# Minibinder variants against a PepSY-like domain protein

The target was a putative beta-lactamase-inhibitor-like PepSY-like domain-containing protein from Cytophagales.

Target sequence: MKRNTASLTTLAIALSTVVFAQRLAADKVPAAIKQAFAKAYPTAKAVKWDKEGKDYEASFEQGEDELSVVFDEKGQVLETEKEIKFSELPAAVQQALKGKKVKEAAIIMKGGKTMYEAEVGGKDLMFDSEGKPIK

Starting binder sequence: QSELDNTEGVDLAEFRRQYAGPSDSLLRIAIQMLRQLIEAGPATPEQRRFYRILLAGYRARRAAQ

Predicted starting complex, target first:
């Protein structure tokens, strides 16, 4: 039996350890984290929360943009992500993806640097600003 | 204006090595993403340093046009 709604993307990134995200009702998110979020993104809409290990991720809309932000348990921002068009990726990243069918692309800001994500064939490929793959 | 936007002394070598590839519009996107966090107050020193690097590089590139 097949479901029409495919489950979506769980989360980003990126790292050594894969963490399973759990959807979290807003009243289960610590007040300090909700305060930090509301202060940083006062016009956010369609906010969804996920628990990511000990971290908290908000996925939301801001105007026509789709964003996410990851907070540690103290409310400090660890990572932000914004969905962008393929044509907005750095030219070197576009070249690295030449001939591939890219479904979604994003810019990610983490650890004082930018990274770029492209979804190809159900997998998330990661690149630096110069088009070099990141594991 | 804001001390945050003061790009005096920023090392453009890092910008040229790692961040010169992105278009002006992509740099503006990145700068705005960081500014939104920094103006809200909880930005880390590393996020503030990164913002200044991108802003300095962006300004230098715009000035050369």
């Amino acid at each position: 039996m097949k479901r029409n709604t495919a489950s979506l993307t769980t989360l980003a990134i990126a790292l050594s350890t894969v963490v399973f995200a759990q959807r979290l009702a807003a009243d289960k998110v610590p007040a300090a984290i909700k305060q930090a979020f509301a202060k940083a993104y006062p016009t956010a809409k369609a906010v969804k929360w996920d628990k990511e290990g000990k971290d908290y991720e908000a996925s939301f809309e801001q105007g026509e943009d789709e964003l996410s932000v990851v907070f540690d348990e103290k409310g400090q921002v660890l990572e932000t992500e914004k969905e962008i068009k393929f044509s907005e990726l750095p030219a070197a990243v576009q070249q690295a993806l030449k001939g591939k069918k890219v479904k979604e692309a994003a810019i990610i800001m983490k650890g004082g640097k930018t990274m770029y994500e492209a979804e190809v064939g159900g997998k998330d490929l990661m690149f630096d600003s110069e088009g070099k793959p990141i594991k | 204006q804001s001390e945050l936007d003061n790009t005096e002394g920023v090392d453009l070598a890092e910008f040229r090595r790692q961040y010169a590839g992105p278009s002006d519009s992509l740099l503006r996107i990145a700068i705005q993403m960081l500014r939104q966090l920094i103006e809200a107050g909880p930005a880390t020193p590393e996020q503030r340093r990164f913002y200044r690097i991108l802003l300095a590089g962006y300004r230098a590139r715009r000035a050369a046009q």

All structures and binding outcomes below were predicted computationally, and none was measured.

## 1. F50Y

In the starting design, the first parent sequence, binder Phe50 (helix 3) lay against target Met109, Gly112, Lys113 and Thr114. The F50Y variant underperformed by a wide margin in silico. Tyr50 hydrogen-bonded to target Thr114 but left Met109, as did binder Ala30. The new polar bonding apparently did not compensate for lost nonpolar contact.

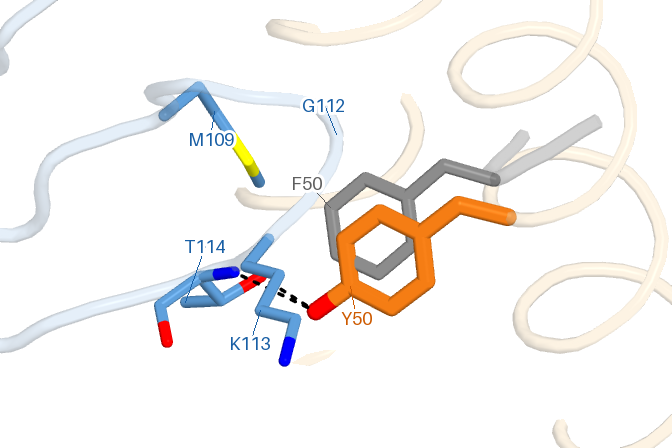
F50Y near target Met109 and Gly112 to Thr114, with the old side chain gray, the new one orange and target residues blue. Dashes in these pictures mark polar contacts in a single prediction; a bond that most other predictions lack is treated as absent in the text.

## 2. A30E and E46M

Binder Ala30 (helix 2) touched target Met109, and Glu46 (helix 3) touched target Gly111 and Gly112. Together, A30E and E46M were predicted to impair binding. Glu30 gained target Thr114 and a hydrogen bond to Tyr116, while Met46 kept only Gly111. Binder Met33 lost target Thr80 and Glu81, possibly offsetting those gains, but neither mutation was isolated.

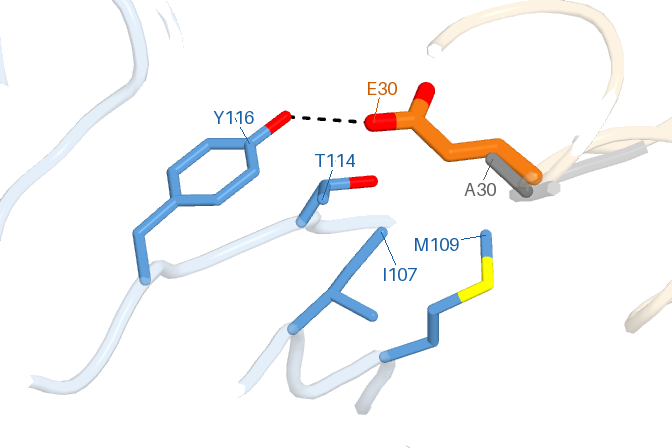
A30E with target Ile107, Met109, Thr114 and Tyr116.

## 3. L26K

L26K replaced a helix 2 leucine that rested on target Pro90 and Tyr116. Predicted binding deteriorated sharply, and no reliable pose emerged. A charged amine probably suited these two rings less well than leucine's branched hydrocarbon.

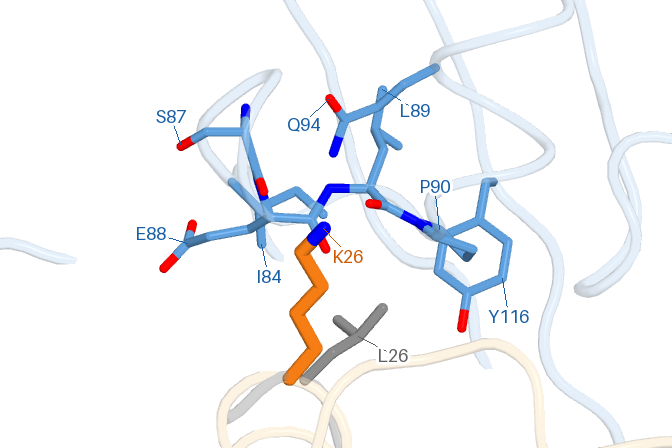
L26K, overlaid on the earlier pose, near target Pro90 and Tyr116.

## 4. F50G

F50G removed the binder ring lying along target Met109 and Gly112 to Thr114. This variant outperformed in silico and became the parent sequence. Gly50 only grazed Gly112, and binder Ala30 and Met33 lost Met109. However, binder Tyr19 reached target Thr114 and Leu34 reached Gly112, suggesting that the vacated space let other residues settle against the target.

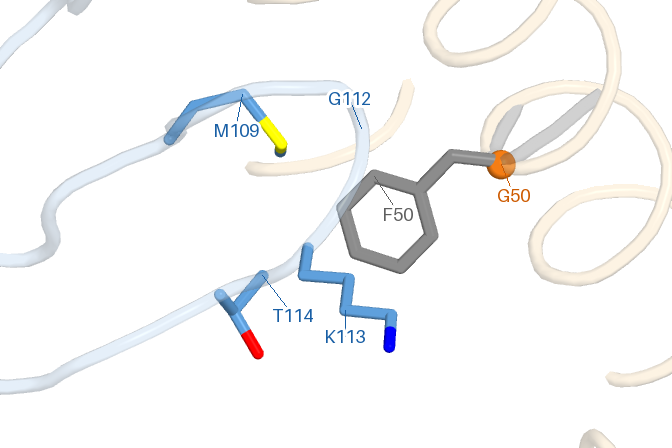
F50G with target Met109, Gly112, Lys113 and Thr114.

## 5. A40L and E46D

Binder Ala40 (helix 2) contacted target Lys39 and Ala40, with a backbone hydrogen bond to Lys39, while binder Glu46 touched target Gly111. Combining A40L with E46D was predicted to impair binding severely. Leu40 retained only target Ala40, and Asp46 skimmed Gly111 and Gly112. Binder Gln36 lost its bond to target Gln62, and Leu37 exchanged target Tyr41 for Met109. The bulkier leucine may have displaced helix 2, although the shorter acid could also have contributed.

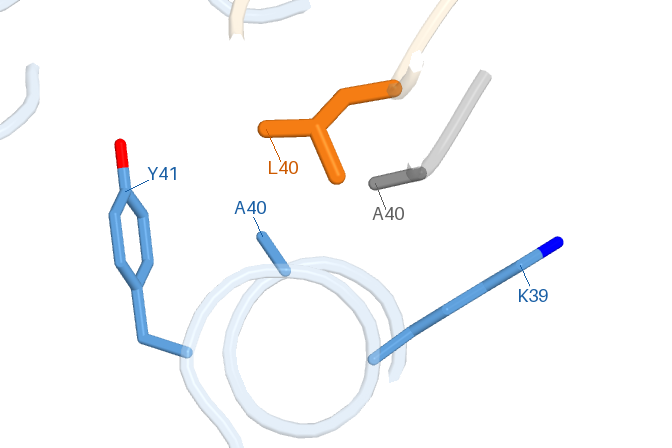
A40L with target Lys39, Ala40 and Tyr41.

## 6. Q36F

Binder Gln36 (helix 2) lay against target Tyr41 and hydrogen-bonded to Gln62 and the Ala40 backbone. With Q36F, the design fell far behind the parent sequence in silico. Phe36 kept Tyr41 but neither bond, and the pose shifted, moving binder Leu26 from target Pro90 toward Ile84 and Glu88. A ring without polar groups evidently could not hold the original alignment.

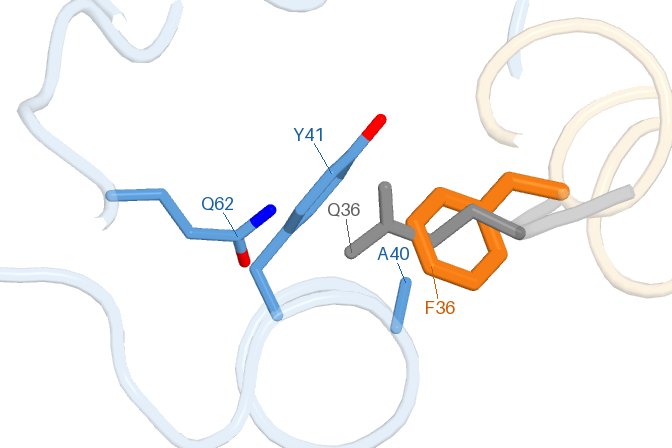
Q36F with target Ala40, Tyr41 and Gln62.

## 7. Q36R

Q36R exchanged the same glutamine, with its bonds to target Ala40 and Gln62, for a longer, charged residue. The variant underperformed in silico. Arg36 likewise retained only the contact with target Tyr41, suggesting that polarity was insufficient without suitable reach and geometry.

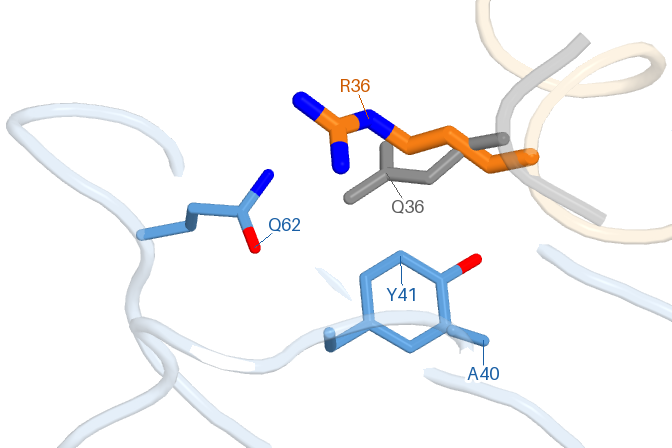
Q36R with target Ala40, Tyr41 and Gln62.

## 8. E46K

E46K reversed the charge of binder Glu46, which touched target Gly111. The mutation was predicted to impair binding greatly and gave no dependable pose. One possible cause was repulsion from the lysines flanking this target loop, but the glycine contact alone did not explain the result.

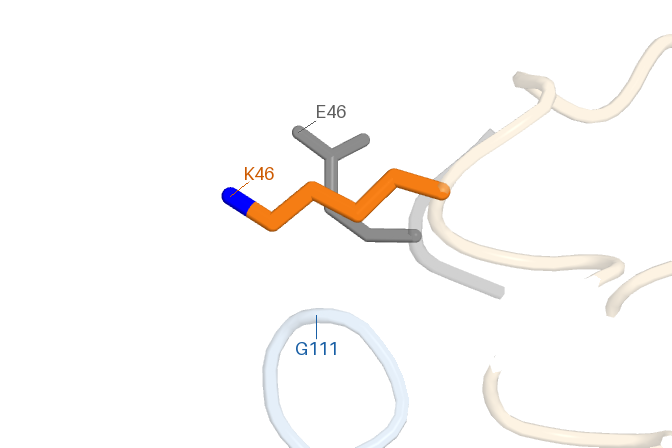
E46K, overlaid on the earlier pose, beside target Gly111.

## 9. L26V

L26V shortened the binder side chain resting on target Pro90 and Tyr116. Predicted binding weakened. Val26 touched target Glu88 instead, and binder Leu37 lost target Tyr41. Valine was probably too short to span both rings, and it is also less favorable in helices.

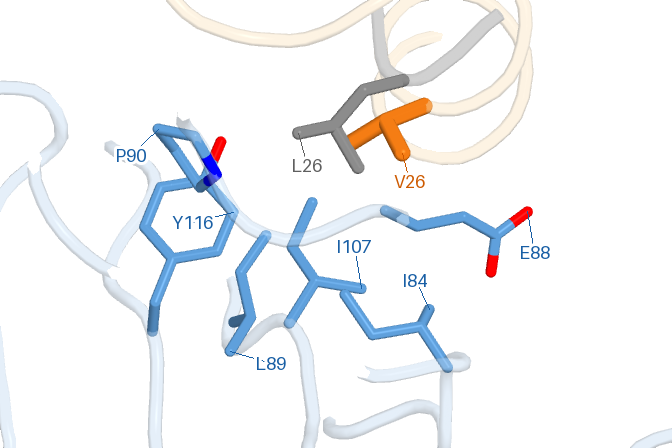
L26V with target Glu88, Pro90 and Tyr116.

## 10. P22D and R62K

Binder Pro22, in the loop before helix 2, touched target Ser129, whereas binder Arg62 (helix 3) had no persistent target contact. P22D with R62K was predicted to improve binding, and both entered the parent sequence. Asp22 lay against target Tyr116 and hydrogen-bonded to it and Ser129, while binder Ile29 gained target Ile107. Lys62 remained unengaged. A carboxylate accepting bonds from hydroxyl groups was a plausible explanation, though the mutations were not tested separately.

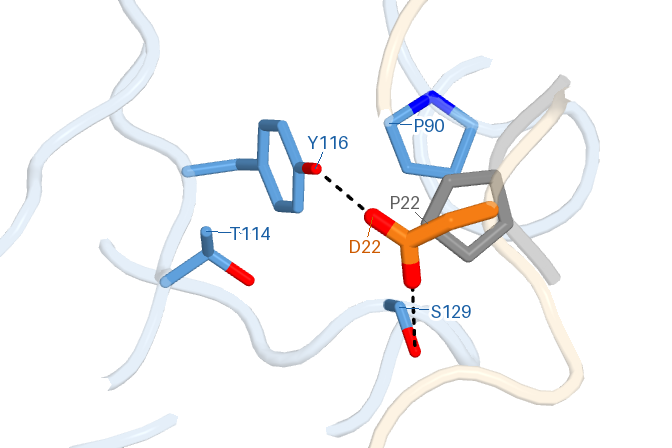
P22D with target Pro90, Thr114, Tyr116 and Ser129.

## 11. L54D

L54D introduced an acid in helix 3, where binder Leu54 had brushed target Met109. In silico, it underperformed the parent sequence. Asp54 hydrogen-bonded to target Thr114, but the pose shifted and binder Asp22 lost its bonds to target Tyr116 and Ser129. The new contacts seemingly came at the expense of more useful ones.

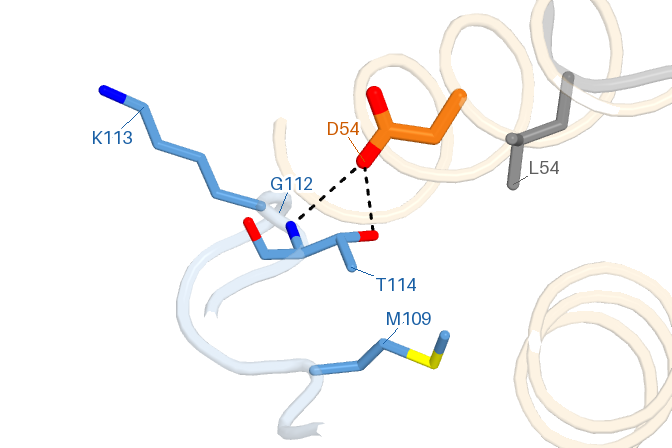
L54D with target Met109, Gly112, Lys113 and Thr114.

## 12. Q36Y and G50Y

Q36Y replaced the glutamine contacting target Ala40, Tyr41 and Gln62, and G50Y replaced the glycine grazing target Gly112. Predicted binding was essentially unchanged, and the parent sequence was retained. Tyr36 kept Tyr41 and the Gln62 hydrogen bond, which phenylalanine and arginine had lost. Tyr50 lay along target Gly111 to Lys113, and binder Met33 regained target Met109, while Asp22 lost its Ser129 bond and Leu37 lost Tyr41. Gains and losses may have cancelled, so neither tyrosine could be judged alone.

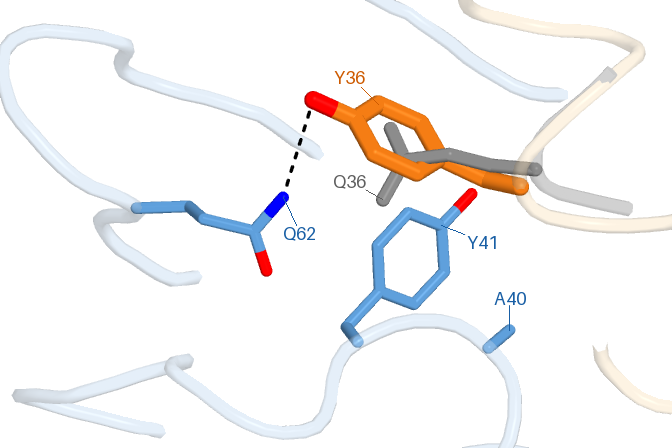
Q36Y with target Ala40, Tyr41 and Gln62.

## 13. A20N and L26V

Binder loop residue Ala20 lightly touched target Ser129 and Glu130, and Leu26 now contacted target Glu88, Pro90 and Tyr116. The variant carrying A20N and L26V underperformed heavily in silico. Asn20 made no lasting contact, Val26 kept only Tyr116, and binder Leu37 again lost target Tyr41. The earlier L26V result implicated valine, although asparagine may have added to the deficit.

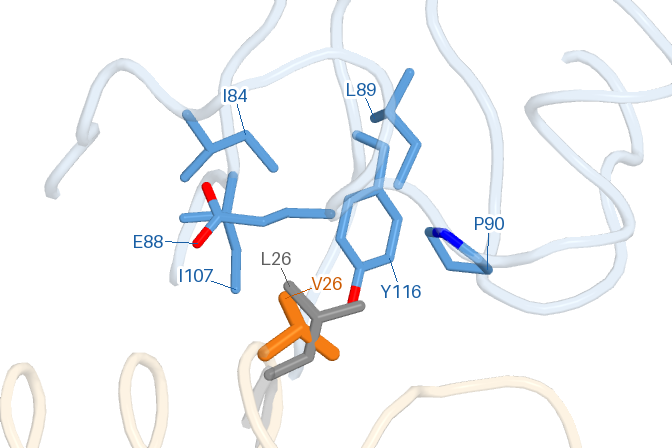
L26V with target Glu88, Pro90 and Tyr116.

## 14. P42A

P42A altered the binder loop between helices 2 and 3, where Pro42 had no stable target contact. The variant outperformed in silico and was carried forward. Ala42 only brushed target Ala40 and Val77. Elsewhere, binder Ala30 and Met33 regained target Met109 and Gln47 hydrogen-bonded to the target Val77 backbone, although Leu37 lost Thr80. The benefit was probably indirect, with a less constrained loop letting both helices seat better.

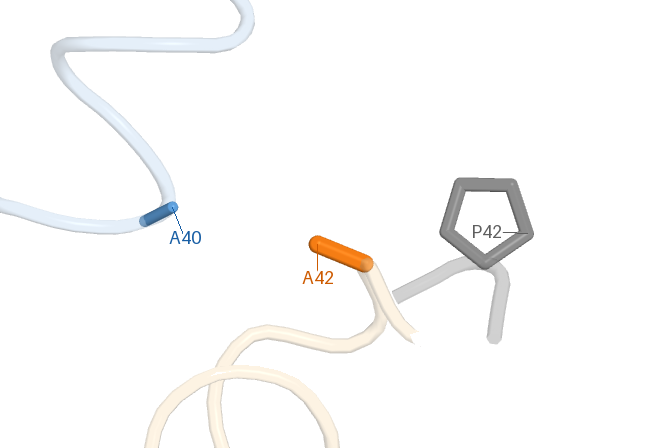
P42A beside target Ala40.

## 15. M33A

M33A truncated the helix 2 methionine spanning target Thr80, Glu81, Lys82 and Met109. A large loss of binding was predicted, and the complex could not be modelled with confidence. Alanine's methyl group likely left a gap over these central target strands.

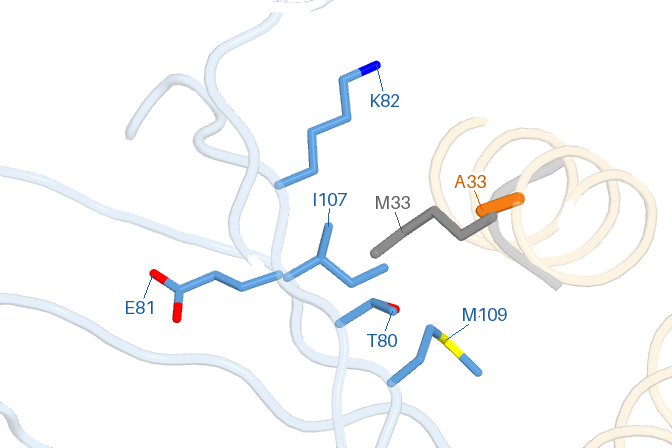
M33A, overlaid on the earlier pose, near target Thr80 to Lys82, Ile107 and Met109.

## 16. E46H

E46H placed an imidazole where binder Glu46 touched target Gly111. The variant performed on a par with the parent sequence in silico and was not adopted. His46 kept Gly111, while binder Gln18 and Asp22 lost their bonds to target Ser129 and Asp22 gained contact with Thr114. A negative charge at position 46 therefore appeared dispensable.

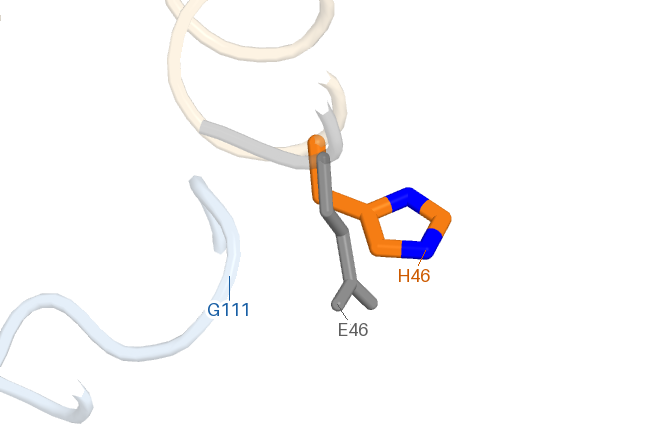
E46H beside target Gly111.

## Final design

The best design combined P22D, P42A, F50G and R62K. It far outperformed the starting sequence in silico, with a confidently predicted interface.

Final binder sequence: QSELDNTEGVDLAEFRRQYAGDSDSLLRIAIQMLRQLIEAGAATPEQRRGYRILLAGYRARKAAQ

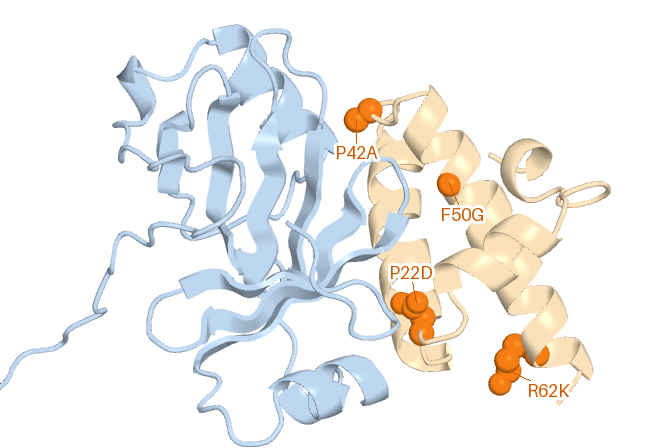
The final complex, with the target pale blue, the binder pale orange and side chains differing from the start as orange spheres.

## What the predictions favor

The predictions favored an interface carried by binder helix 2, with leucine at 26 against target Pro90 and Tyr116 and a long nonpolar side chain at 33 across Thr80 to Lys82 and Met109. Binder Ile29, Ala30, Leu34 and Leu37 completed this nonpolar face. Position 36 appeared to need a hydrogen bond to target Gln62, as glutamine provided.

At the binder's edges, the favored residues were aspartate at 22, facing the hydroxyls of target Thr114, Tyr116 and Ser129, alanine at 42, glycine at 50, and glutamate or histidine at 46. The predictions argued against shortening residues 26 or 33, lysine at 26 or 46, and phenylalanine or arginine at 36. They also disfavored new hydrogen bonds that displaced existing contacts, as with Asp54.